A leucine on a strand stood out amid the serines and charged residues of the binding site. It belonged to the target, a ribbon-helix-helix CopG domain-containing protein from an unclassified Clostridium. All structures here were modeled, so every binding effect is a prediction, not a measurement.

Target sequence: MAYSDKIYKKEKLISRTFYIDEKLYLELERLSKEVYEASISKLMNVAIEELVEKEKIEVYENRNRTCVTRSILIRESLLKGLSELKIKYGLSISMLVNIAVKNEIMEEQK

Starting minibinder, 82 residues: NPISRREFNRIFDEALDEEIGAVARRYGDEELTRRAREFIERNDAPNETRDVMGDQVDEMTPEELREALREIIQQYIRNFLQ

Structure prediction before any mutation:
């Protein structure tokens, strides 16, 4: 990777749309407004980075399957990490994102 | 000399106007152009972008920031058009 690519491309941000469990999304909104004063995209990037780093994959079932569609601004390297996890675990990208968010919310409740 | 939140928002709005103008010229469709701007505003793009960029903003000149924001706005527009 050329030096110029590292300087300019490490900050490449992609806008992507995900399906997020409504219960998890509502808790993200609460954390965003009431605890951290941080945008939803920021909280999701933190959650996804943790998942990519630690690979704590605990699949869960949403019996209601109520989801919201949301666009977030995500770092390109994290999308690449999610794609690698998708291949490794056979899960959809949206499922991985929901697992990442759930993991982070469970950490906040400790 | 860090870029303030107010200066960030001004530069974002200028870059947004420029990119929306490019959409208008390319597609010639006033409704599409209006919807593209609405999509970006509905997603709280200035705050989302500043938060995700983080401390890097503090090391940028206004010109460097403008160029970075153009690219990010192009990503939002690409997402909208899909």
């Amino acid at each position: 990777m050329a030096y110029s690519d590292k300087i300019y491309k490490k900050e490449k941000l992609i806008s992507r749309t995900f399906y997020i469990d409504e219960k998890l999304y509502l808790e993200l909104e609460r954390l965003s407004k009431e605890v951290y004063e941080a945008s939803i995209s920021k909280l999701m990037n933190v959650a996804i980075e943790e998942l990519v780093e630690k690979e704590k994959i605990e699949v869960y079932e949403n019996r209601n399957r109520t989801c919201v569609t949301r666009s977030i601004l995500i770092r390109e390297s994290l999308l690449k990490g999610l794609s690698e996890l998708k291949i490794k675990y056979g899960l959809s990208i949206s499922m991985l994102v929901n697992i990442a968010v759930k993991n982070e919310i469970m950490e906040e409740q400790k | 000399n860090p870029i303030s939140r107010r200066e960030f928002n001004r530069i974002f709005d200028e870059a947004l106007d420029e990119e929306i103008g490019a959409v208008a010229r390319r597609y010639g469709d006033e409704e599409l152009t209006r919807r593209a701007r609405e999509f970006i505003e509905r997603n709280d793009a200035p705050n989302e972008t500043r938060d995700v960029m983080g401390d890097q903003v503090d090391e940028m000149t206004p010109e460097e920031l403008r160029e970075a924001l153009r690219e990010i706005i192009q990503q939002y527009i690409r997402n909208f058009l899909q």

That leucine, target L73, met binder T49 from helix 3 and binder I72 and Y76 from helix 4. Helix 4 also lay along the target strand carrying L13, I14 and S15, while binder E48 and D51 on helix 3 formed hydrogen bonds around target S39 and S41. Each variant applied edits to the binder of the running best, initially the starting design.

## Variant 1

I72V/Q75P/Y76H was a far poorer predicted binder. In the running best, these helix 4 residues had covered target L13, I14, S15 and L73; the variant could not be placed reliably on the target. Proline lacks a backbone NH and may have disrupted the helix, while the smaller valine and histidine offered less hydrophobic surface. Their separate effects were unresolved.

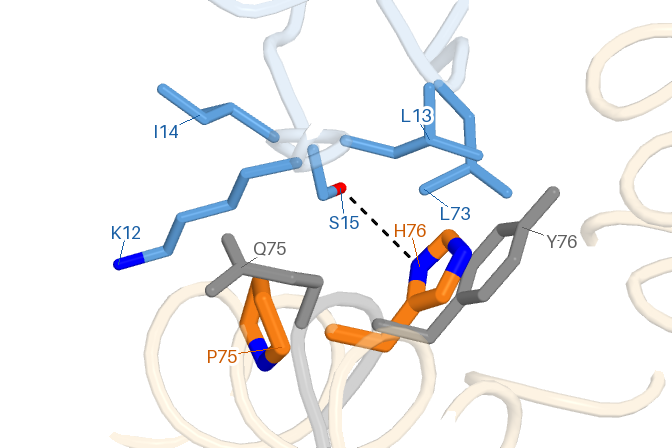
Y76H and Q75P near target L13, I14, S15 and L73, with old side chains gray, new ones orange and target residues blue. Here and below, any dashes link polar atoms that lie close in one sampled model; the description keeps to bonds found in a majority of the models.

## Variant 2

Q75Y/Y76H left predicted binding about the same and was not kept. Binder Y75 retained the contact with target I14 and reached target K12. H76 stayed against target S15 and L73, adding a hydrogen bond to S15. Elsewhere, binder F39 settled against target S71, but binder E48 lost its hydrogen bonds to target S39 and the I40 and S41 backbone. Gains and losses may have canceled, and histidine at 76 seemed unlikely to explain variant 1 alone.

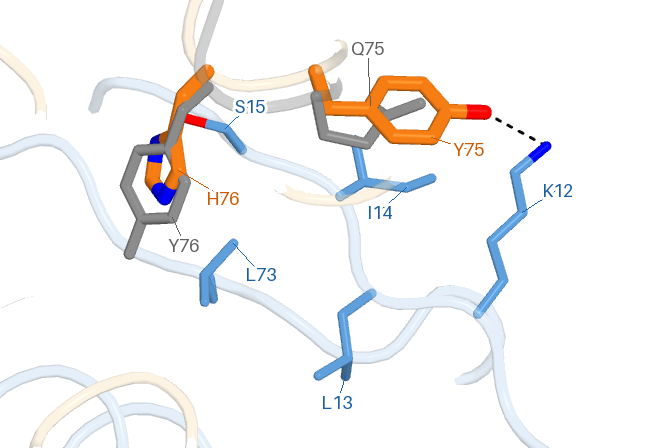
Q75Y and Y76H beside target K12, I14, S15 and L73.

## Variant 3

E30R/Y76F gave a poorer predicted binder, with no dependable bound arrangement. Binder E30 on helix 2 had made no lasting target contact, and Y76 had rested against target S15 and L73. Phenylalanine kept the ring but removed a hydroxyl with no evident hydrogen bond to the target. The old contacts therefore explained little, and the charge reversal at 30 could also have mattered.

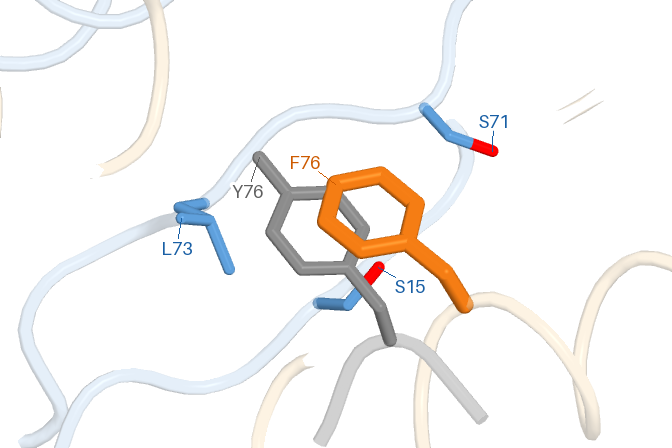
Y76F with target S15, S71 and L73.

## Variant 4

With F39K/E48N/M53P, the design became a far poorer predicted binder. Binder E48 had hydrogen-bonded to target S39, S41 and the adjacent backbone, while binder F39 and M53 had only grazed target S71 and L13, respectively. No trustworthy complex emerged. Proline in helix 3 and lysine in place of an aromatic residue could both have disturbed the binder's fold, so the shorter side chain at 48 could not be singled out.

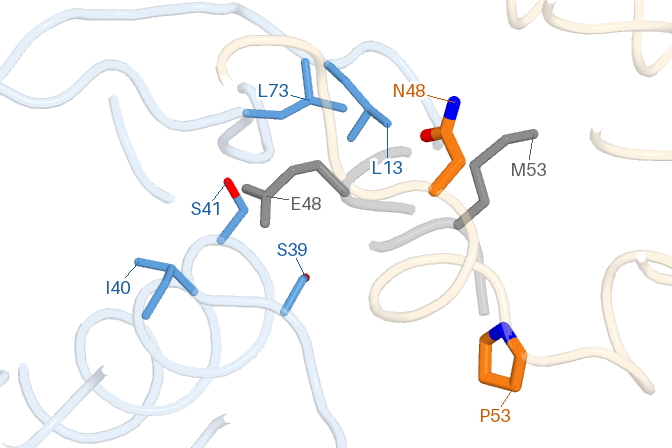
E48N and M53P laid onto the earlier design's pose, near target L13, S39, I40 and S41.

## Variant 5

A24G/N47R/E48A was a better predicted binder and became the running best. On helix 3, N47 had only brushed target S39, whereas the longer R47 lay against target A38 and S39 and hydrogen-bonded to the A38 backbone. A48 gave up the glutamate's hydrogen bonds, leaving faint contact with target S39, S41 and L73. Binder F39 gained contact with target S71, and binder V52 with target N45. Position 24 on helix 1 had no steady contact before or after.

Burying a carboxylate costs hydration, so alanine may have relieved a penalty while arginine extended the interface. No edit could take sole credit.

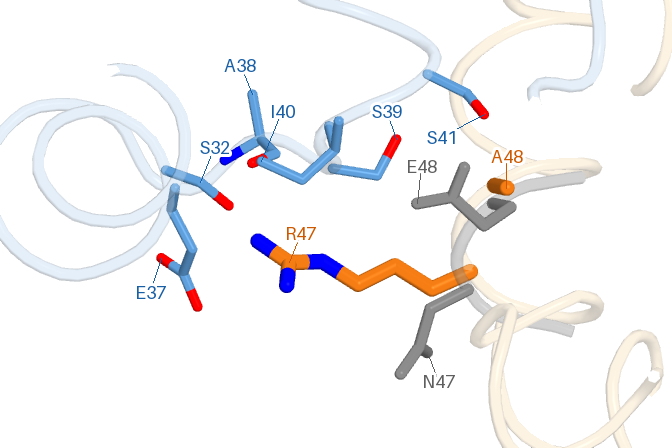
E48A and N47R beside target S32, E37, A38, S39, I40 and S41.

## Variant 6

A far poorer predicted binder came from R47S/V52A. Binder R47 had reached target A38 and S39, and V52 had sat against target L13, S41 and N45. The variant's placement was uncertain, but shortening both side chains plausibly withdrew helix 3 contacts from the loop and the nearby hydrophobic surface at once.

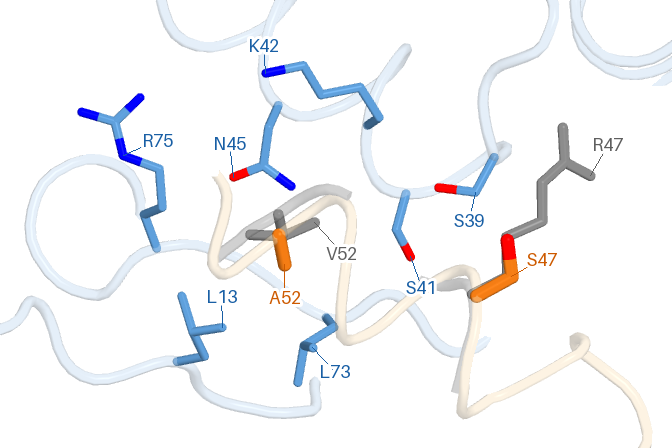
V52A and R47S laid onto the earlier design's pose, with target L13, S39, S41 and N45.

## Variant 7

T49V/Y76F produced a far poorer predicted binder. Both original residues had touched target L73, and Y76 had also touched target S15. Each edit removed a hydroxyl with little change in size, which might seem suitable beside a leucine, yet the variant found no reliable binding position. The old contacts did not explain the size of the loss.

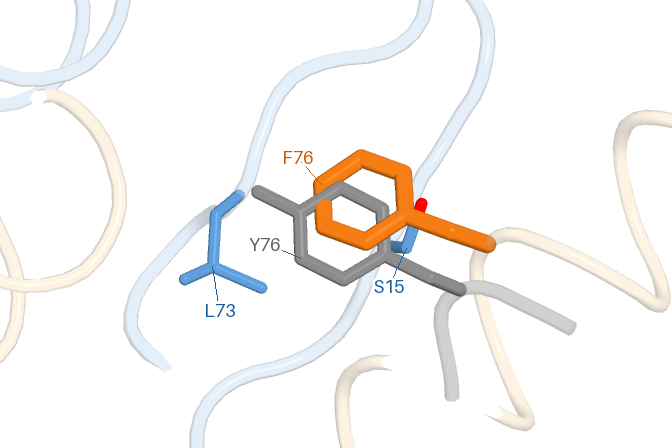
Y76F next to target S15 and L73.

## Variant 8

The Y76F/N79D pair made a poorer predicted binder, and its interface remained undefined. Binder N79 on helix 4 had hydrogen-bonded to target S15, T17 and S71. Aspartate has a similar shape, but it cannot donate hydrogen bonds as the amide does, and it brought a charge to these neutral hydroxyls. Y76F had now accompanied a loss each time it appeared, though never as the only edit.

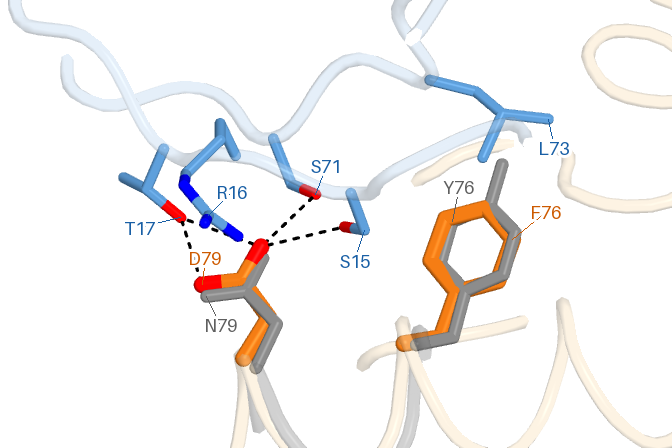
N79D and Y76F near target S15, T17, S71 and L73.

## Variant 9

R47K alone was neither a better nor a poorer predicted binder, and arginine stayed. Lysine still touched target S39 but lost the contact and backbone hydrogen bond with target A38. Binder V52 also slipped away from target N45. The A38 hydrogen bond thus appeared dispensable, at least with another long, positive side chain at 47.

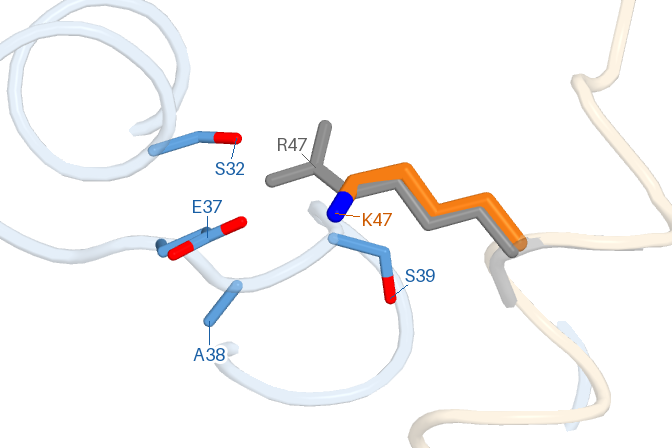
R47K beside target S32, E37, A38 and S39.

## Variant 10

Q56L/Q75F turned out to be a far poorer predicted binder. In the running best, binder loop residue Q56 had leaned on target K10 and hydrogen-bonded to the target E11 backbone, while Q75 had touched target I14. No credible bound structure resulted. Leucine could not replace the amide's hydrogen bond and probably suited this charged loop badly. An aromatic at 75 had been tolerated in variant 2, which pointed tentatively toward position 56.

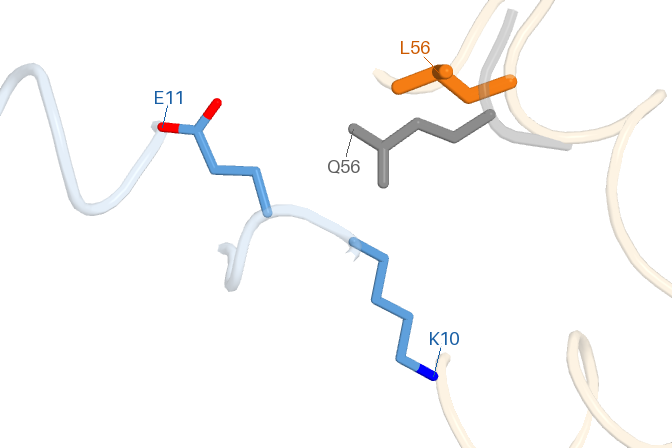
Q56L laid onto the earlier design's pose, beside target K10 and E11.

## Variant 11

Combining I72F/Y76N/N79T yielded a far poorer predicted binder, whose position on the target was unresolved. Binder I72 had contacted target L13 and L73, Y76 had covered target S15 and L73, and N79 had bonded to target S15, T17 and S71. Phenylalanine may have crowded the leucines, asparagine removed the ring at 76, and threonine may have been too short to reach the hydroxyls.

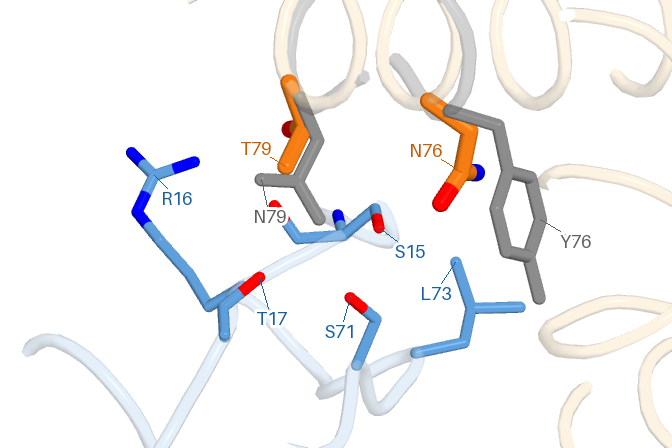
N79T and Y76N laid onto the earlier design's pose, near target S15, T17, S71 and L73.

## Variant 12

A48I/V52L/E71A was a far poorer predicted binder than the running best. Binder A48 had skimmed target S39, S41 and L73, and V52 had fitted against target L13, S41 and N45. Binder E71 on helix 4 had no steady target contact. The variant lacked a dependable complex, but extra bulk on successive turns of helix 3 could have held it away from the target.

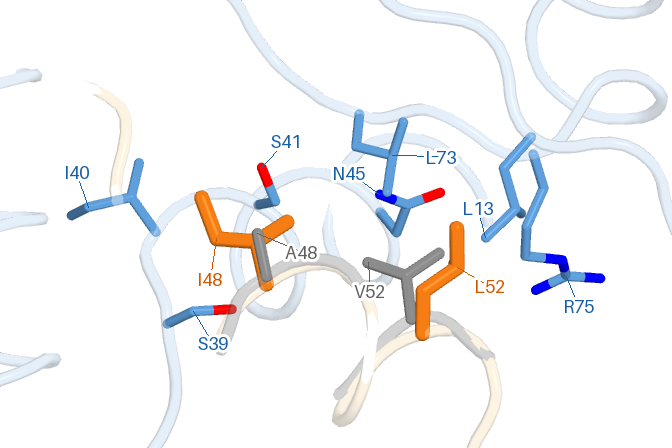
V52L and A48I laid onto the earlier design's pose, with target L13, S39, S41, N45 and L73.

## Variant 13

The single edit E59P gave a better predicted binder and was carried forward. Neither residue made steady target contact from this loop between helices 3 and 4, but contacts shifted elsewhere. Binder N43 gained a hydrogen bond to the target S71 backbone, Q75 gained one to the target L13 backbone, and Q56 came against target E11. Binder V52, Y76 and N79 lost close packing with target N45, L73 and S15, respectively. Proline restricts backbone motion, so it may have helped set the helices in a favorable orientation.

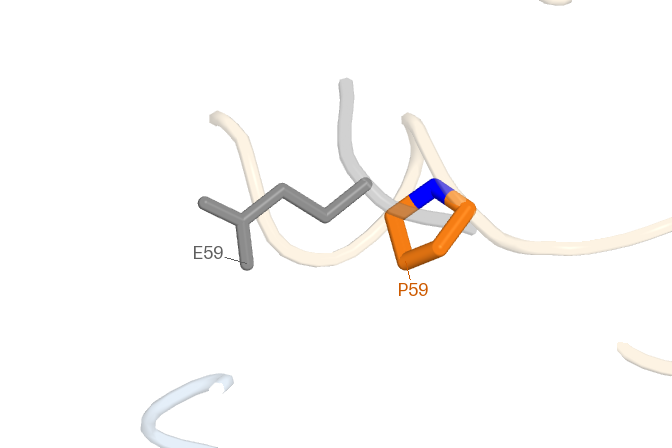
E59P, with no target residue close enough to be drawn.

## Variant 14

R47V/Y76V/N79R resulted in a far poorer predicted binder. In the running best, binder R47 had hydrogen-bonded to the backbone of target S32, E37 and A38. Y76 had lain against target S15 and S71, and N79 had bonded to both serines. The variant had no convincing placement. The valines probably fell short of the old contacts, while arginine was likely too long for the asparagine's space.

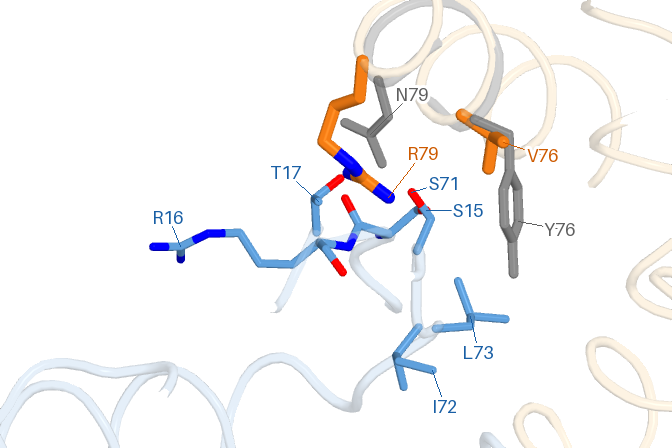
N79R and Y76V laid onto the earlier design's pose, near target S15, T17, S71 and L73.

## Variant 15

With P46R/T49A, the design was a far better predicted binder and took over as the running best. Position 46, at the start of helix 3, had no steady target contact as either residue. Alanine at 49 only grazed target L73, where threonine had sat closely, so the contacts did not explain the gain. Alanine favors helices more than the branched threonine or the valine of variant 7, and it may also have left more room for the target leucine. The contribution of P46R could not be separated.

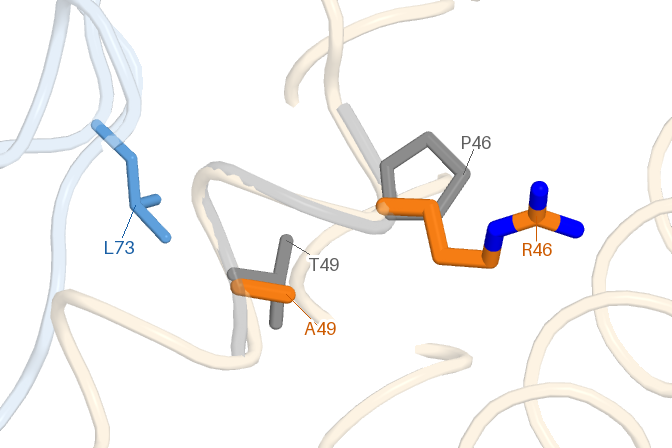
T49A and P46R, with target L73.

## Variant 16

A48N/D51Y made the design a far poorer predicted binder, without a reliable bound geometry. Binder D51 had hydrogen-bonded to the side chain and backbone of target S39 and lain against target K42, whose charge complemented its own. Tyrosine replaced that compact acid with a large neutral ring. Asparagine also added polar bulk where A48 had lightly met target S39, S41 and L73. Either edit could have unseated helix 3.

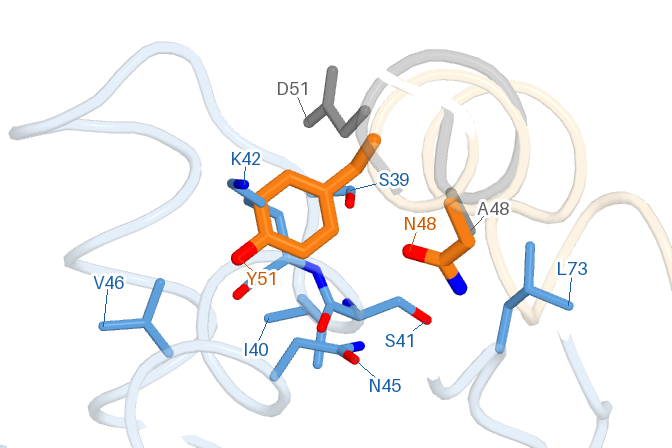
D51Y and A48N laid onto the earlier design's pose, near target S39, S41, K42 and L73.

## Variant 17

A48S was an essentially unchanged predicted binder, so alanine was retained. Where alanine had made only glancing contact with target S39, S41 and L73, serine formed a hydrogen bond to S41. That bond may have merely repaid the cost of taking a hydroxyl out of water.

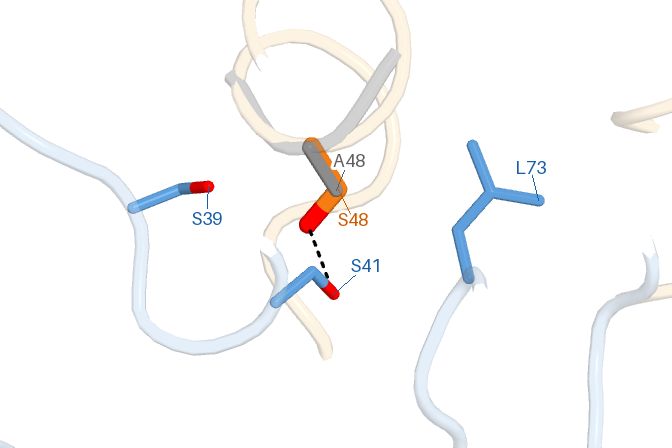
A48S beside target S39, S41 and L73.

## The resulting design

Variant 15 was the best overall, a far better predicted binder than the start, with a confidently modeled interface. It carried A24G/P46R/N47R/E48A/T49A/E59P.

Final sequence: NPISRREFNRIFDEALDEEIGAVGRRYGDEELTRRAREFIERNDARRAARDVMGDQVDPMTPEELREALREIIQQYIRNFLQ

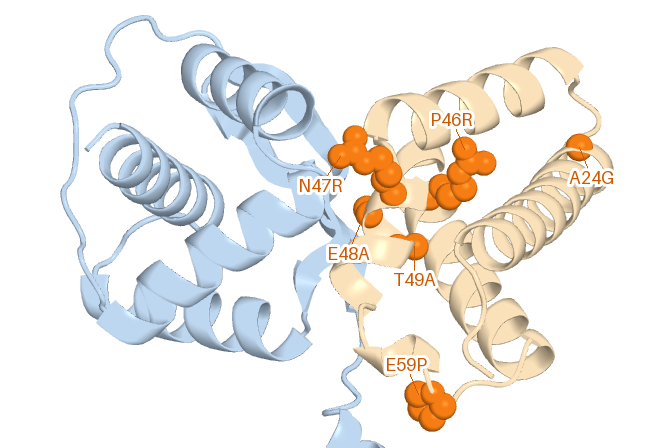
The whole final complex, with the target pale blue, the binder pale orange and side chains that differ from the start as orange spheres.

## What the predictions favored

On binder helix 3, the predictions favored a long, positive residue at 47 beside target S39, with arginine and lysine about equal. They favored keeping aspartate at 51 against target S39 and K42, and valine at 52 against target L13 and S41. Small residues suited the surface around target S41 and L73: alanine or serine at 48, and alanine at 49. The binder's loop did best with Q56 bonding to the target E11 backbone and proline at 59, which touched target Y8 in the final model.

On helix 4, the favored residues were isoleucine at 72 against target L73, glutamine at 75 bonding to the target L13 and S15 backbone, tyrosine at 76 across target S15, S71 and L73, and asparagine at 79 bonding to those serines. Tyrosine at 75 with histidine at 76 was also tolerated. Binder F39 and N43 added support at target S71, while binder R42 sat near the like charge of target R70, an untested liability.

The predictions argued against proline within the contacting helices, added bulk at 48, 51 and 52, a hydrophobic residue at 56, phenylalanine or small residues at 76, and replacing N79. These warnings came from combined edits, so each remained an inference about the individual position.